What is the target? It is a DUF5105 domain-containing protein from Kineothrix, and the sequence shown may be just one domain of it. The binder is a 91-residue helical minibinder.

Target sequence: MIKYGKTLAICLAVLLMAGCGGPPAEKIEKARSVYSELVNRHNEVIEVYADVEDNSLDGELDGMAEKINLIGQQDVEQMSEEELDATIEELQANIAMYDGLLESIGQMRGIEPADNASSISVTIRNNTGVDLQEVYLYRASEESEKVNLAEDIGGLGGFGVLSIVNIYMTGEETVWHLEALDTGGKIIESADIGFDGYQNKEVTINMEYSFDSMEGWIELE

Starting binder sequence: GPKKKPDGDKELSDEDLDEVMAEIGDDVRGMSRLEAIVYSLAFIEEYFEGAPLEKVKRYVEKIARKFEKKNASSMADVMREVIERLEEEAQ

Predicted complex (target, then binder):
């Protein structure tokens, strides 16, 4: 069997030891994974909504963003198991609401999901060893769509993985631009990525960097 | 593993430490944090074979600071975990 690249196990939670009497470590990991999924759904909706001139969802999306931030401030290691279960259910309910918002925004754009769009599920891995403050993935023709994917998680550390980002295409716009900046504002990655042939598939973008040459590149898998 | 070993009597220059930092950083590419710690520990133990513990700790801390100057605090943390493990092994 031949592997197509260097792939490490994905871990979004930096787990410190859970104390006695706290929730099981596996449930804490689930909560952090579901939270990361929620943040990704939020960013996905914001990206799609940015193309719509209708502003009727501004208030609702602001309120949902505030809720996400408040949940993200909770200390899941200090919760009872019952409190953590409720938090996971709340996170999952919010993810489902974002799925409904994506459908509504699609109707506002006049795009039928089956006829006018395809999507790619994207995972972005930081294999650079450098702490990244900003990570962007946007249509190469539409720089104004630039949104920092790492903003709501406070950056993407040197061993970090940004959870799945759904990108939407109409079939002709298959070239996207990836840009990543370190905590000092230095560009670590800048690359055009052709997604032609990946419609409705899963792709991992591995951001690579050499400390010797001080140059970055990307690898798709 | 390290491609070069230092002259045992010579103090390492800042350039020597830059080379070690870059080699470790490039060698751990694609690893998990735990894998990077284990690899880096083995790298340091081979590179500084026979050197006094306190000398090794001093140099590894300098490497950690070099990673910090490159905005790679996660790697600096890996280096500091290496120091902690060296201390544990010496006890």
């Amino acid at each position: 069997m031949i592997k197509y690249g260097k792939t490490l196990a994905i871990c979004l939670a930096v787990l410190l030891m859970a104390g006695c009497g706290g929730p099981p470590a596996e449930k804490i990991e689930k909560a952090r994974s579901v939270y990361s999924e929620l943040v990704n759904r939020h960013n996905e909706v914001i990206e799609v909504y940015a193309d719509v001139e209708d502003n009727s969802l501004d208030g609702e999306l602001d309120g949902m963003a505030e809720k996400i931030n408040l949940i993200g401030q909770q200390d899941v290691e200090q919760m009872s198991e019952e409190e953590l279960d409720a938090t996971i259910e709340e996170l999952q309910a919010n993810i489902a609401m974002y799925d409904g918002l994506l459908e509504s925004i699609g109707q506002m754009r006049g795009i039928e999901p089956a006829d006018n769009a395809s999507s790619i599920s994207v995972t972005i891995r930081n294999n650079t060893g450098v702490d990244l403050q900003e990570v962007y993935l946007y249509r190469a023709s539409e720089e104004s769509e630039k949104v920092n994917l790492a903003e709501d998680i406070g950056g993407l550390g040197g061993f970090g993985v940004l959870s799945i980002v759904n990108i939407y295409m109409t079939g002709e716009e298959t070239v996207w631009h990836l840009e990543a900046l370190d905590t000092g504002g230095k560009i670590i990655e800048s690359a055009d990525i052709g997604f032609d042939g990946y419609q409705n598939k899963e792709v991992t973008i591995n951001m690579e960097y050499s400390f010797d040459s001080m140059e970055g590149w990307i690898e798709l898998e | 593993g390290p491609k070069k070993k230092p002259d045992g009597d010579k103090e390492l220059s800042d350039e020597d430490l830059d080379e070690v930092m870059a080699e470790i950083g490039d060698d751990v590419r694609g690893m998990s944090r735990l894998e990077a710690i284990v690899y880096s520990l083995a790298f340091i133990e081979e590179y500084f074979e026979g050197a006094p513990l306190e000398k090794v700790k001093r140099y590894v801390e300098k490497i950690a600071r070099k990673f910090e100057k490159k905005n790679a605090s996660s790697m600096a943390d890996v280096m500091r975990e290496v120091i902690e493990r060296l201390e544990e092994e010496a006890q």

Where does the binder sit? It covers a patch of strands and loops on the target. Two aromatic residues, F159 and F211, offer greasy surface, while D131, D182, D212 and E208 add negative charge. In the starting design, the binder's helix 1 uses A22, D26 and R29 to reach F211, S210 and E208. R33 and A36 on helix 2 pack on F159, as do S74, M75 and V78 on helix 4. F67 on helix 3 and A72 in the following loop pack on F211, and N71 and S73 bond with D131.

How is each variant judged? By computation alone: the structures are models, and so is every verdict that a substitution helps, hurts or leaves binding alone. Whether any of these designs really binds is unknown. Each variant is compared with the reference, the best design so far, which at first is the starting design.

## A22I

Would you be able to tell me whether A22I damages the interface between this binder and the target? No, it likely benefits binding, and I22 joins the reference. Position 22, on helix 1, packs on the target's F211 and D212 both before and after. Isoleucine is larger and greasier than alanine, which probably suits the aromatic F211. Nearby, the binder's D26 gains packing on F211 while M21 loses it.

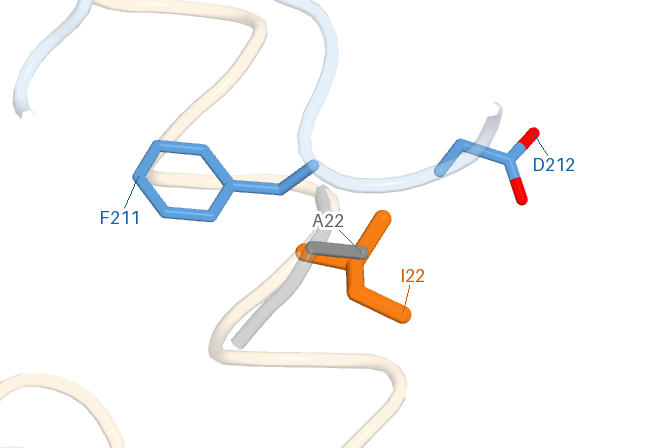
A22I on the binder (old side chain gray, new one orange) beside the target's F211 and D212 (blue). Here and below, any dashes link polar atoms that lie close in one sampled model; the text follows the consensus of the predictions, so the two can differ.

## I22Y/S74H

Would I22Y/S74H strengthen how the binder grips the target? No, it is predicted to weaken the grip severely, so the reference stands. In the reference, I22 packs on F211 and D212, while S74, on helix 4, bonds through its side chain to D131 and the backbone of G158 and packs on F159. The variant's modelled placement is too uncertain to read new contacts from. Both new side chains are bulkier and may fit poorly, but the pair can't be untangled.

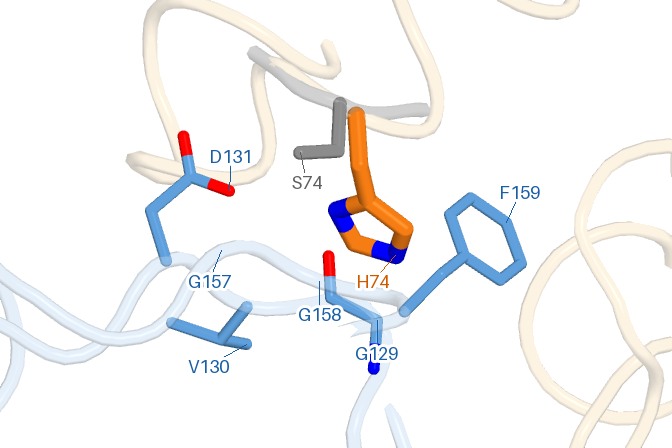
S74H, laid onto the earlier design's pose, near the target's D131, G158 and F159.

## F67W/A72R

How's binding affected by F67W/A72R? Negatively, and by a large margin in the prediction; neither substitution is kept. F67 on helix 3 and A72 in the loop after it both pack on the target's F211 in the reference. No trustworthy placement emerges for the variant, so its contacts are unknown. Tryptophan and arginine are both larger than what they replace, and crowding around F211 is a possible reason. Which one matters more is unclear.

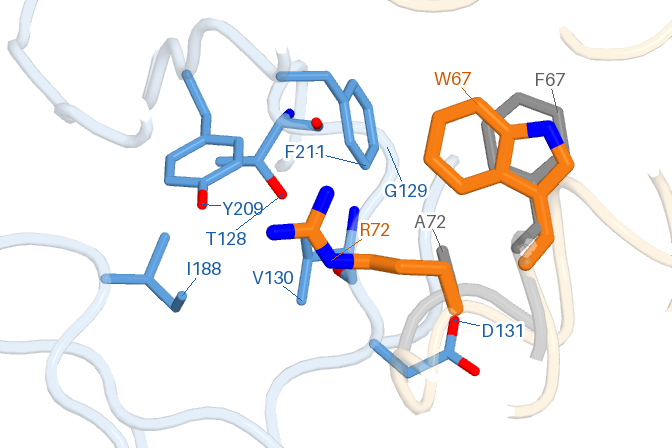
F67W and A72R, laid onto the earlier design's pose, near the target's F211, Y209 and D131.

## R29I

What happens to affinity for the target when R29I is introduced into the binder? Affinity is predicted to fall sharply, and R29 stays. At the end of helix 1, R29 packs on the target's E208 and W217. I29 lies near the same region but makes only marginal contact. Isoleucine also has no charge to offer the acidic E208, though the contacts alone don't prove that this causes the drop.

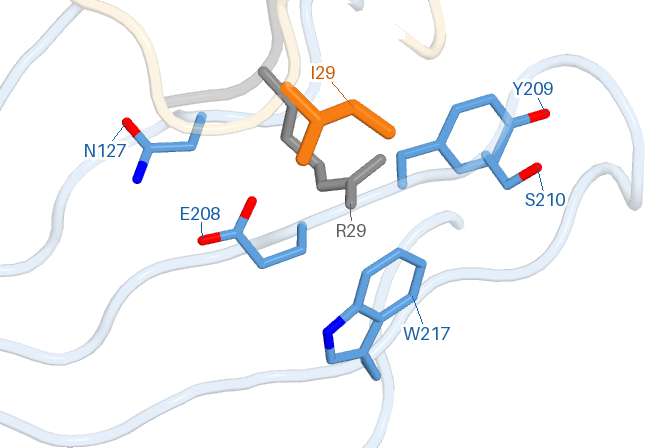
R29I near the target's E208, W217, N127, Y209 and S210.

## S73G

Would you be able to tell me whether S73G damages the interface between this binder and the target? No, it is expected to improve binding, and G73 is carried forward. S73 opens helix 4 and bonds to the target's D131 twice over, through its backbone and its side chain. Glycine has no side chain, so only the backbone bond remains. The contacts therefore don't explain the gain; they show only that the side-chain bond is dispensable here.

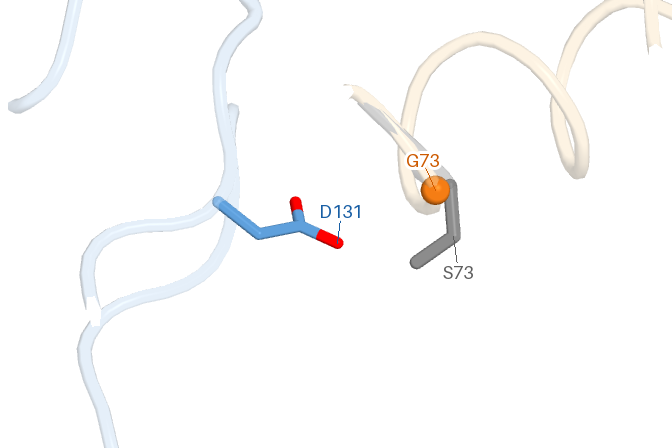
S73G beside the target's D131.

## I22E/D26S

Would I22E/D26S strengthen how the binder grips the target? No, the model predicts a much weaker grip, and the reference is unchanged. On helix 1, I22 packs on F211 and D212, while D26 bonds to S210 and to the backbone of F211, packing on both. The variant has no reliable modelled placement. Glutamate would bring negative charge towards D212, a plausible source of repulsion, but D26S may contribute too.

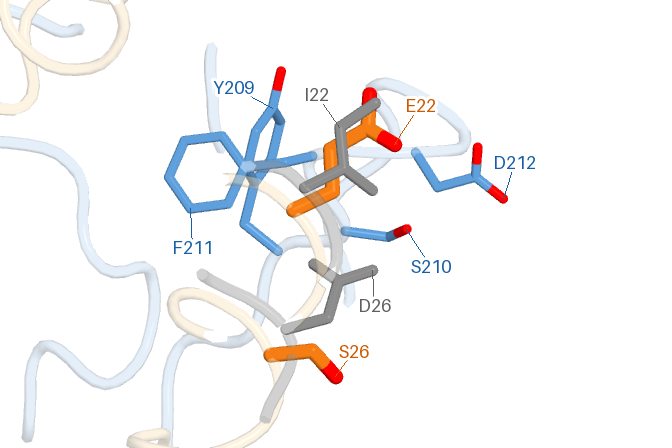
I22E and D26S near the target's S210, F211 and D212.

## N71K

How's binding affected by N71K? It isn't, really: the prediction is about level, and N71 stays in the reference. This loop residue pairs backbone to backbone with the target's D131, while its side chain bonds to D182 and T183 and packs on D182. K71 loses the side-chain bonds but keeps the backbone pairing and the packing. Lysine's positive charge near the acidic D182 may make up for the loss.

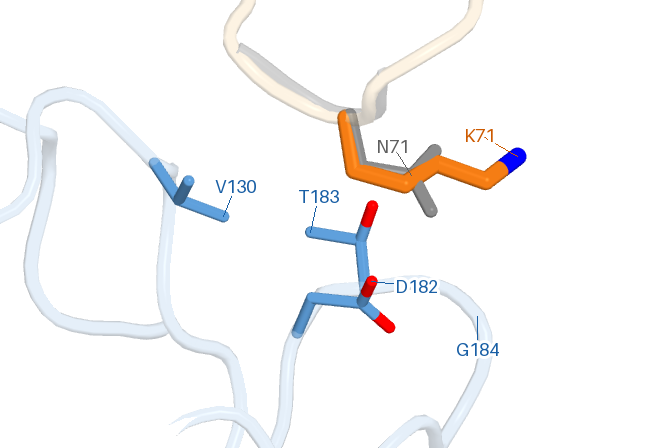
N71K near the target's D182 and T183.

## R29L/N71G

What happens to affinity for the target when R29L/N71G is introduced into the binder? Affinity is predicted to drop a long way, and neither substitution is kept. In the reference, R29 packs on N127, E208 and W217, forms a salt bridge with E208 and bonds to the backbone of Y209. L29 packs only on T128. G71 keeps the backbone pairing with D131 but loses every contact with D182 and T183, and the binder's M75 no longer packs on G129. Both sites lose contacts, so the blame can't be divided.

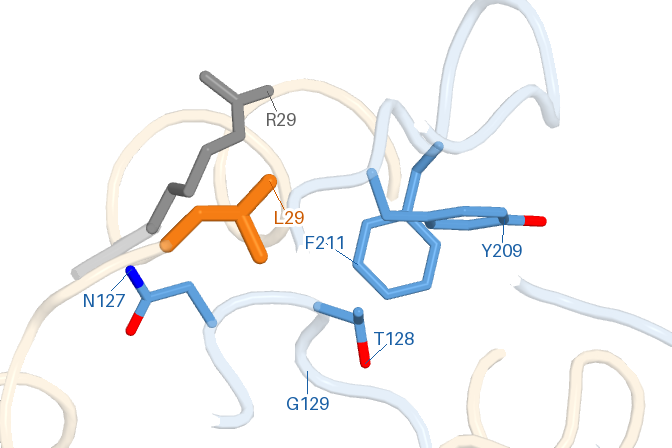
R29L, with the old binder laid onto the new pose, near the target's T128, N127 and Y209.

## D26Y

Would you be able to tell me whether D26Y damages the interface between this binder and the target? Yes, binding likely suffers, and D26 is retained. D26 bonds to S210 and to the backbone of F211 and packs on both residues. Y26 makes no lasting contact with the target. Tyrosine is much bulkier and lacks aspartate's charge, so it probably can't replace those bonds. The binder's R29 also loses its packing on E208 and its bond to Y209, while K70 gains packing on F211.

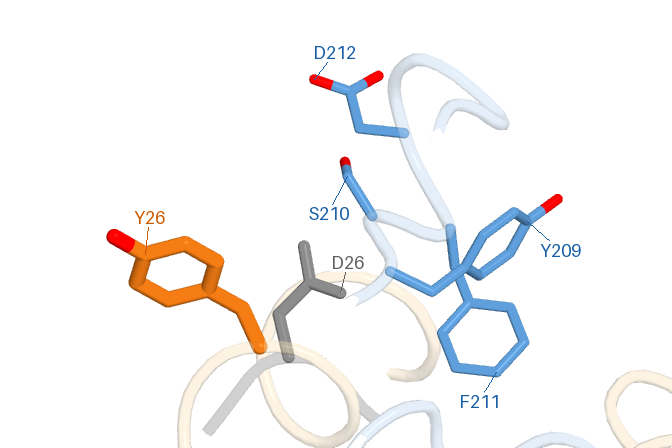
D26Y near the target's S210, F211, Y209 and D212.

## I22F/A72P

Would I22F/A72P strengthen how the binder grips the target? No, the grip is predicted to be far weaker, and the reference remains. I22 and A72 both pack on the target's F211, with I22 also on D212. Again the variant can't be placed with confidence, so nothing can be said about its contacts. Phenylalanine is greasy like isoleucine, so loss of greasiness is an unlikely reason at position 22. The two effects remain tangled.

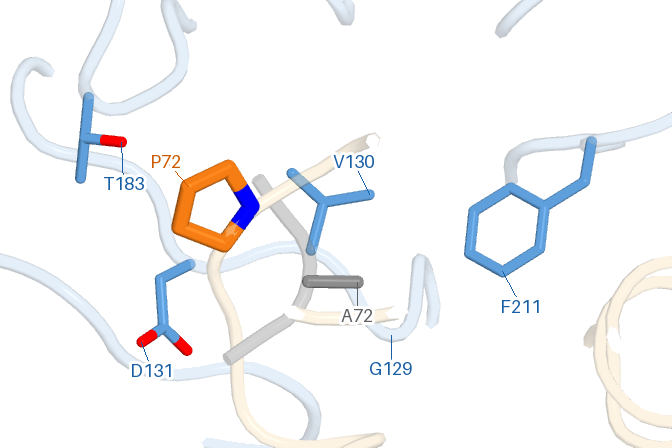
A72P near the target's F211, D131 and T183.

## N71R

How's binding affected by N71R? Hardly at all, according to the prediction, and N71 stays. R71 gives up the side-chain bonds to D182 and T183, yet it packs on both and keeps the backbone pairing with D131. As with lysine, a long, positively charged side chain next to D182 may offset the lost bonds.

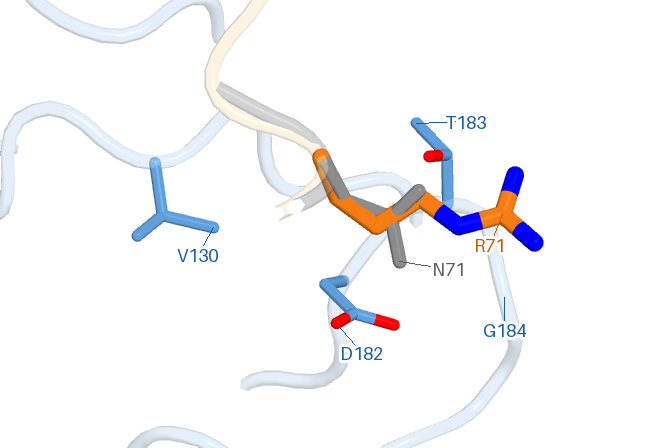
N71R near the target's D182 and T183.

## G30S/F67Y

What happens to affinity for the target when G30S/F67Y is introduced into the binder? Affinity is expected to fall, so neither substitution is adopted. In the loop after helix 1, G30 and S30 alike have only marginal contact with the target's N127. Y67 still packs on F211, as F67 does. Elsewhere, S74 gains packing on G158, while R29 loses its bond to the backbone of Y209. Tyrosine's added polar group may suit this greasy contact less well, but G30S could also play a part.

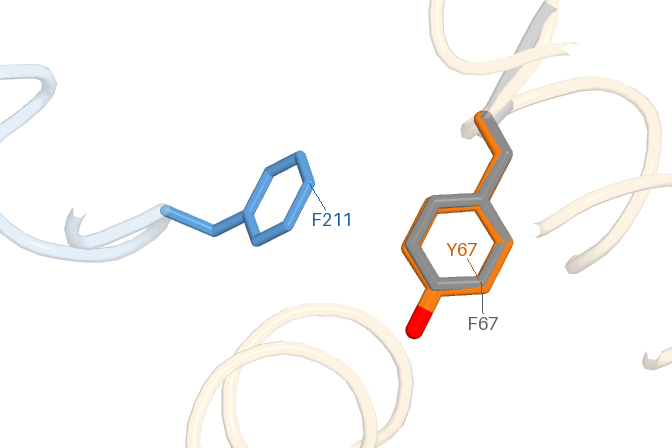
F67Y beside the target's F211.

## N71G

Would you be able to tell me whether N71G damages the interface between this binder and the target? Yes, binding likely suffers badly, and N71 is kept. The backbone pairing with D131 survives, but the bonds to D182 and T183 and the packing on D182 all vanish. The binder's D26 also stops packing on F211. Glycine, with no side chain, has nothing to set against D182, which is the likely reason. Lysine and arginine, by contrast, still pack there.

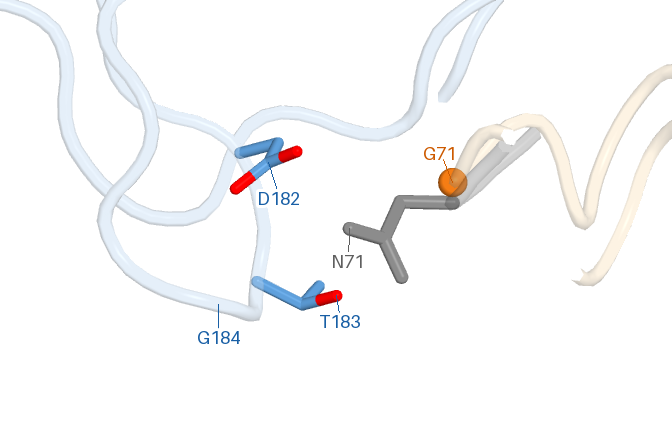
N71G near the target's D182 and T183.

## M31R

Would M31R strengthen how the binder grips the target? No, it is predicted to weaken the grip, and M31 stays. This loop residue has only marginal contact with the target's F159, before and after. The visible change is at D26, which loses its bonds to S210 and the backbone of F211, along with its packing on S210. How a substitution at position 31 leads to that, the contacts don't say.

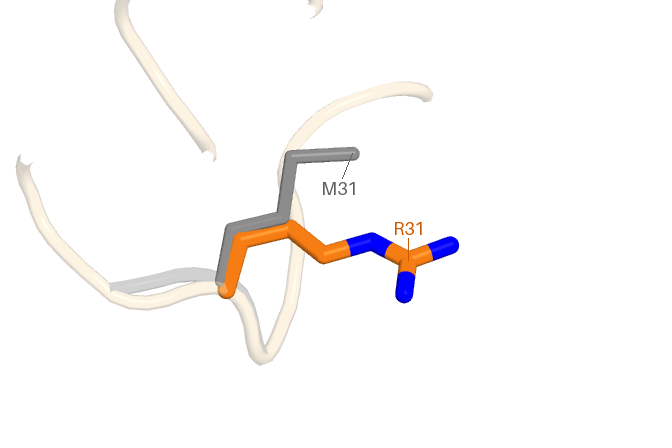
M31R on the binder, with no target residue close enough to be drawn.

## R29G/G30H

How's binding affected by R29G/G30H? Positively, in the prediction, and both substitutions enter the reference. R29 gives up its salt bridge with E208, its bond to the backbone of Y209 and its packing on N127, E208 and W217; G29 has only marginal contacts. H30, however, packs on N127, where G30 had little contact, and S74 gains packing on G158. Histidine's polar ring probably suits the polar N127. The two substitutions were not tried apart, so the gain belongs to the pair.

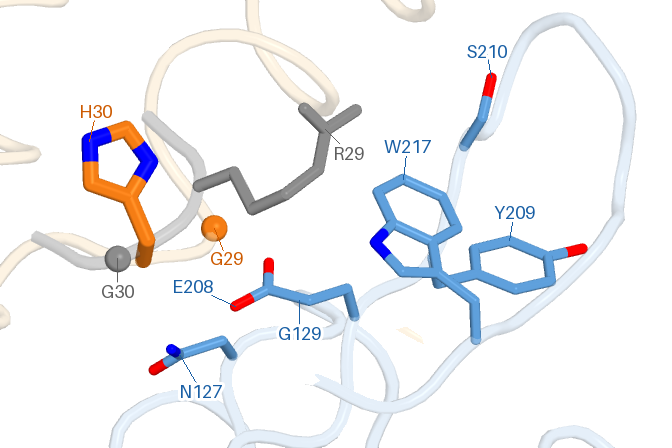
R29G and G30H near the target's N127, E208, Y209 and W217.

## The final design

Which design comes out best? The last variant, carrying A22I, S73G, R29G and G30H. It is predicted to bind far better than the starting design.

Final binder sequence: GPKKKPDGDKELSDEDLDEVMIEIGDDVGHMSRLEAIVYSLAFIEEYFEGAPLEKVKRYVEKIARKFEKKNAGSMADVMREVIERLEEEAQ

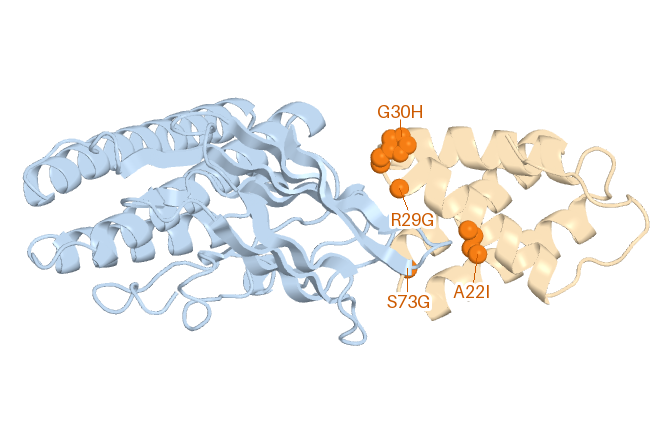
The whole final complex, with the target pale blue, the binder pale orange and the side chains that differ from the start as orange spheres.

## What this target wants

What do the predictions favor around F211? A greasy isoleucine at position 22, phenylalanine at 67 and small alanine at 72. The alternatives tried at these positions, other than the original A22, all fared worse, but always alongside a second substitution, so those lessons are tentative. Aspartate at 26 is better supported: it bonds to S210 and the backbone of F211, and tyrosine alone there is unfavorable.

And along the loops with D131 and D182? Position 71 needs a side chain that can pack on D182: asparagine, lysine and arginine come out level, while glycine is strongly disfavored. At 73, glycine is favored over serine, with its backbone still bonded to D131. Serine at 74 bonds to D131 and G158; histidine there failed only in company.

What about N127 and E208? Glycine at 29 with histidine at 30 is favored as a pair. Isoleucine alone at 29 is strongly disfavored, so losing the arginine is not safe in itself. Arginine at 31 is best avoided.

And F159? R33, A36, S74, M75 and V78 pack on it in the final model. Of these only S74 was varied, so keeping the others is a sensible default, not a tested rule.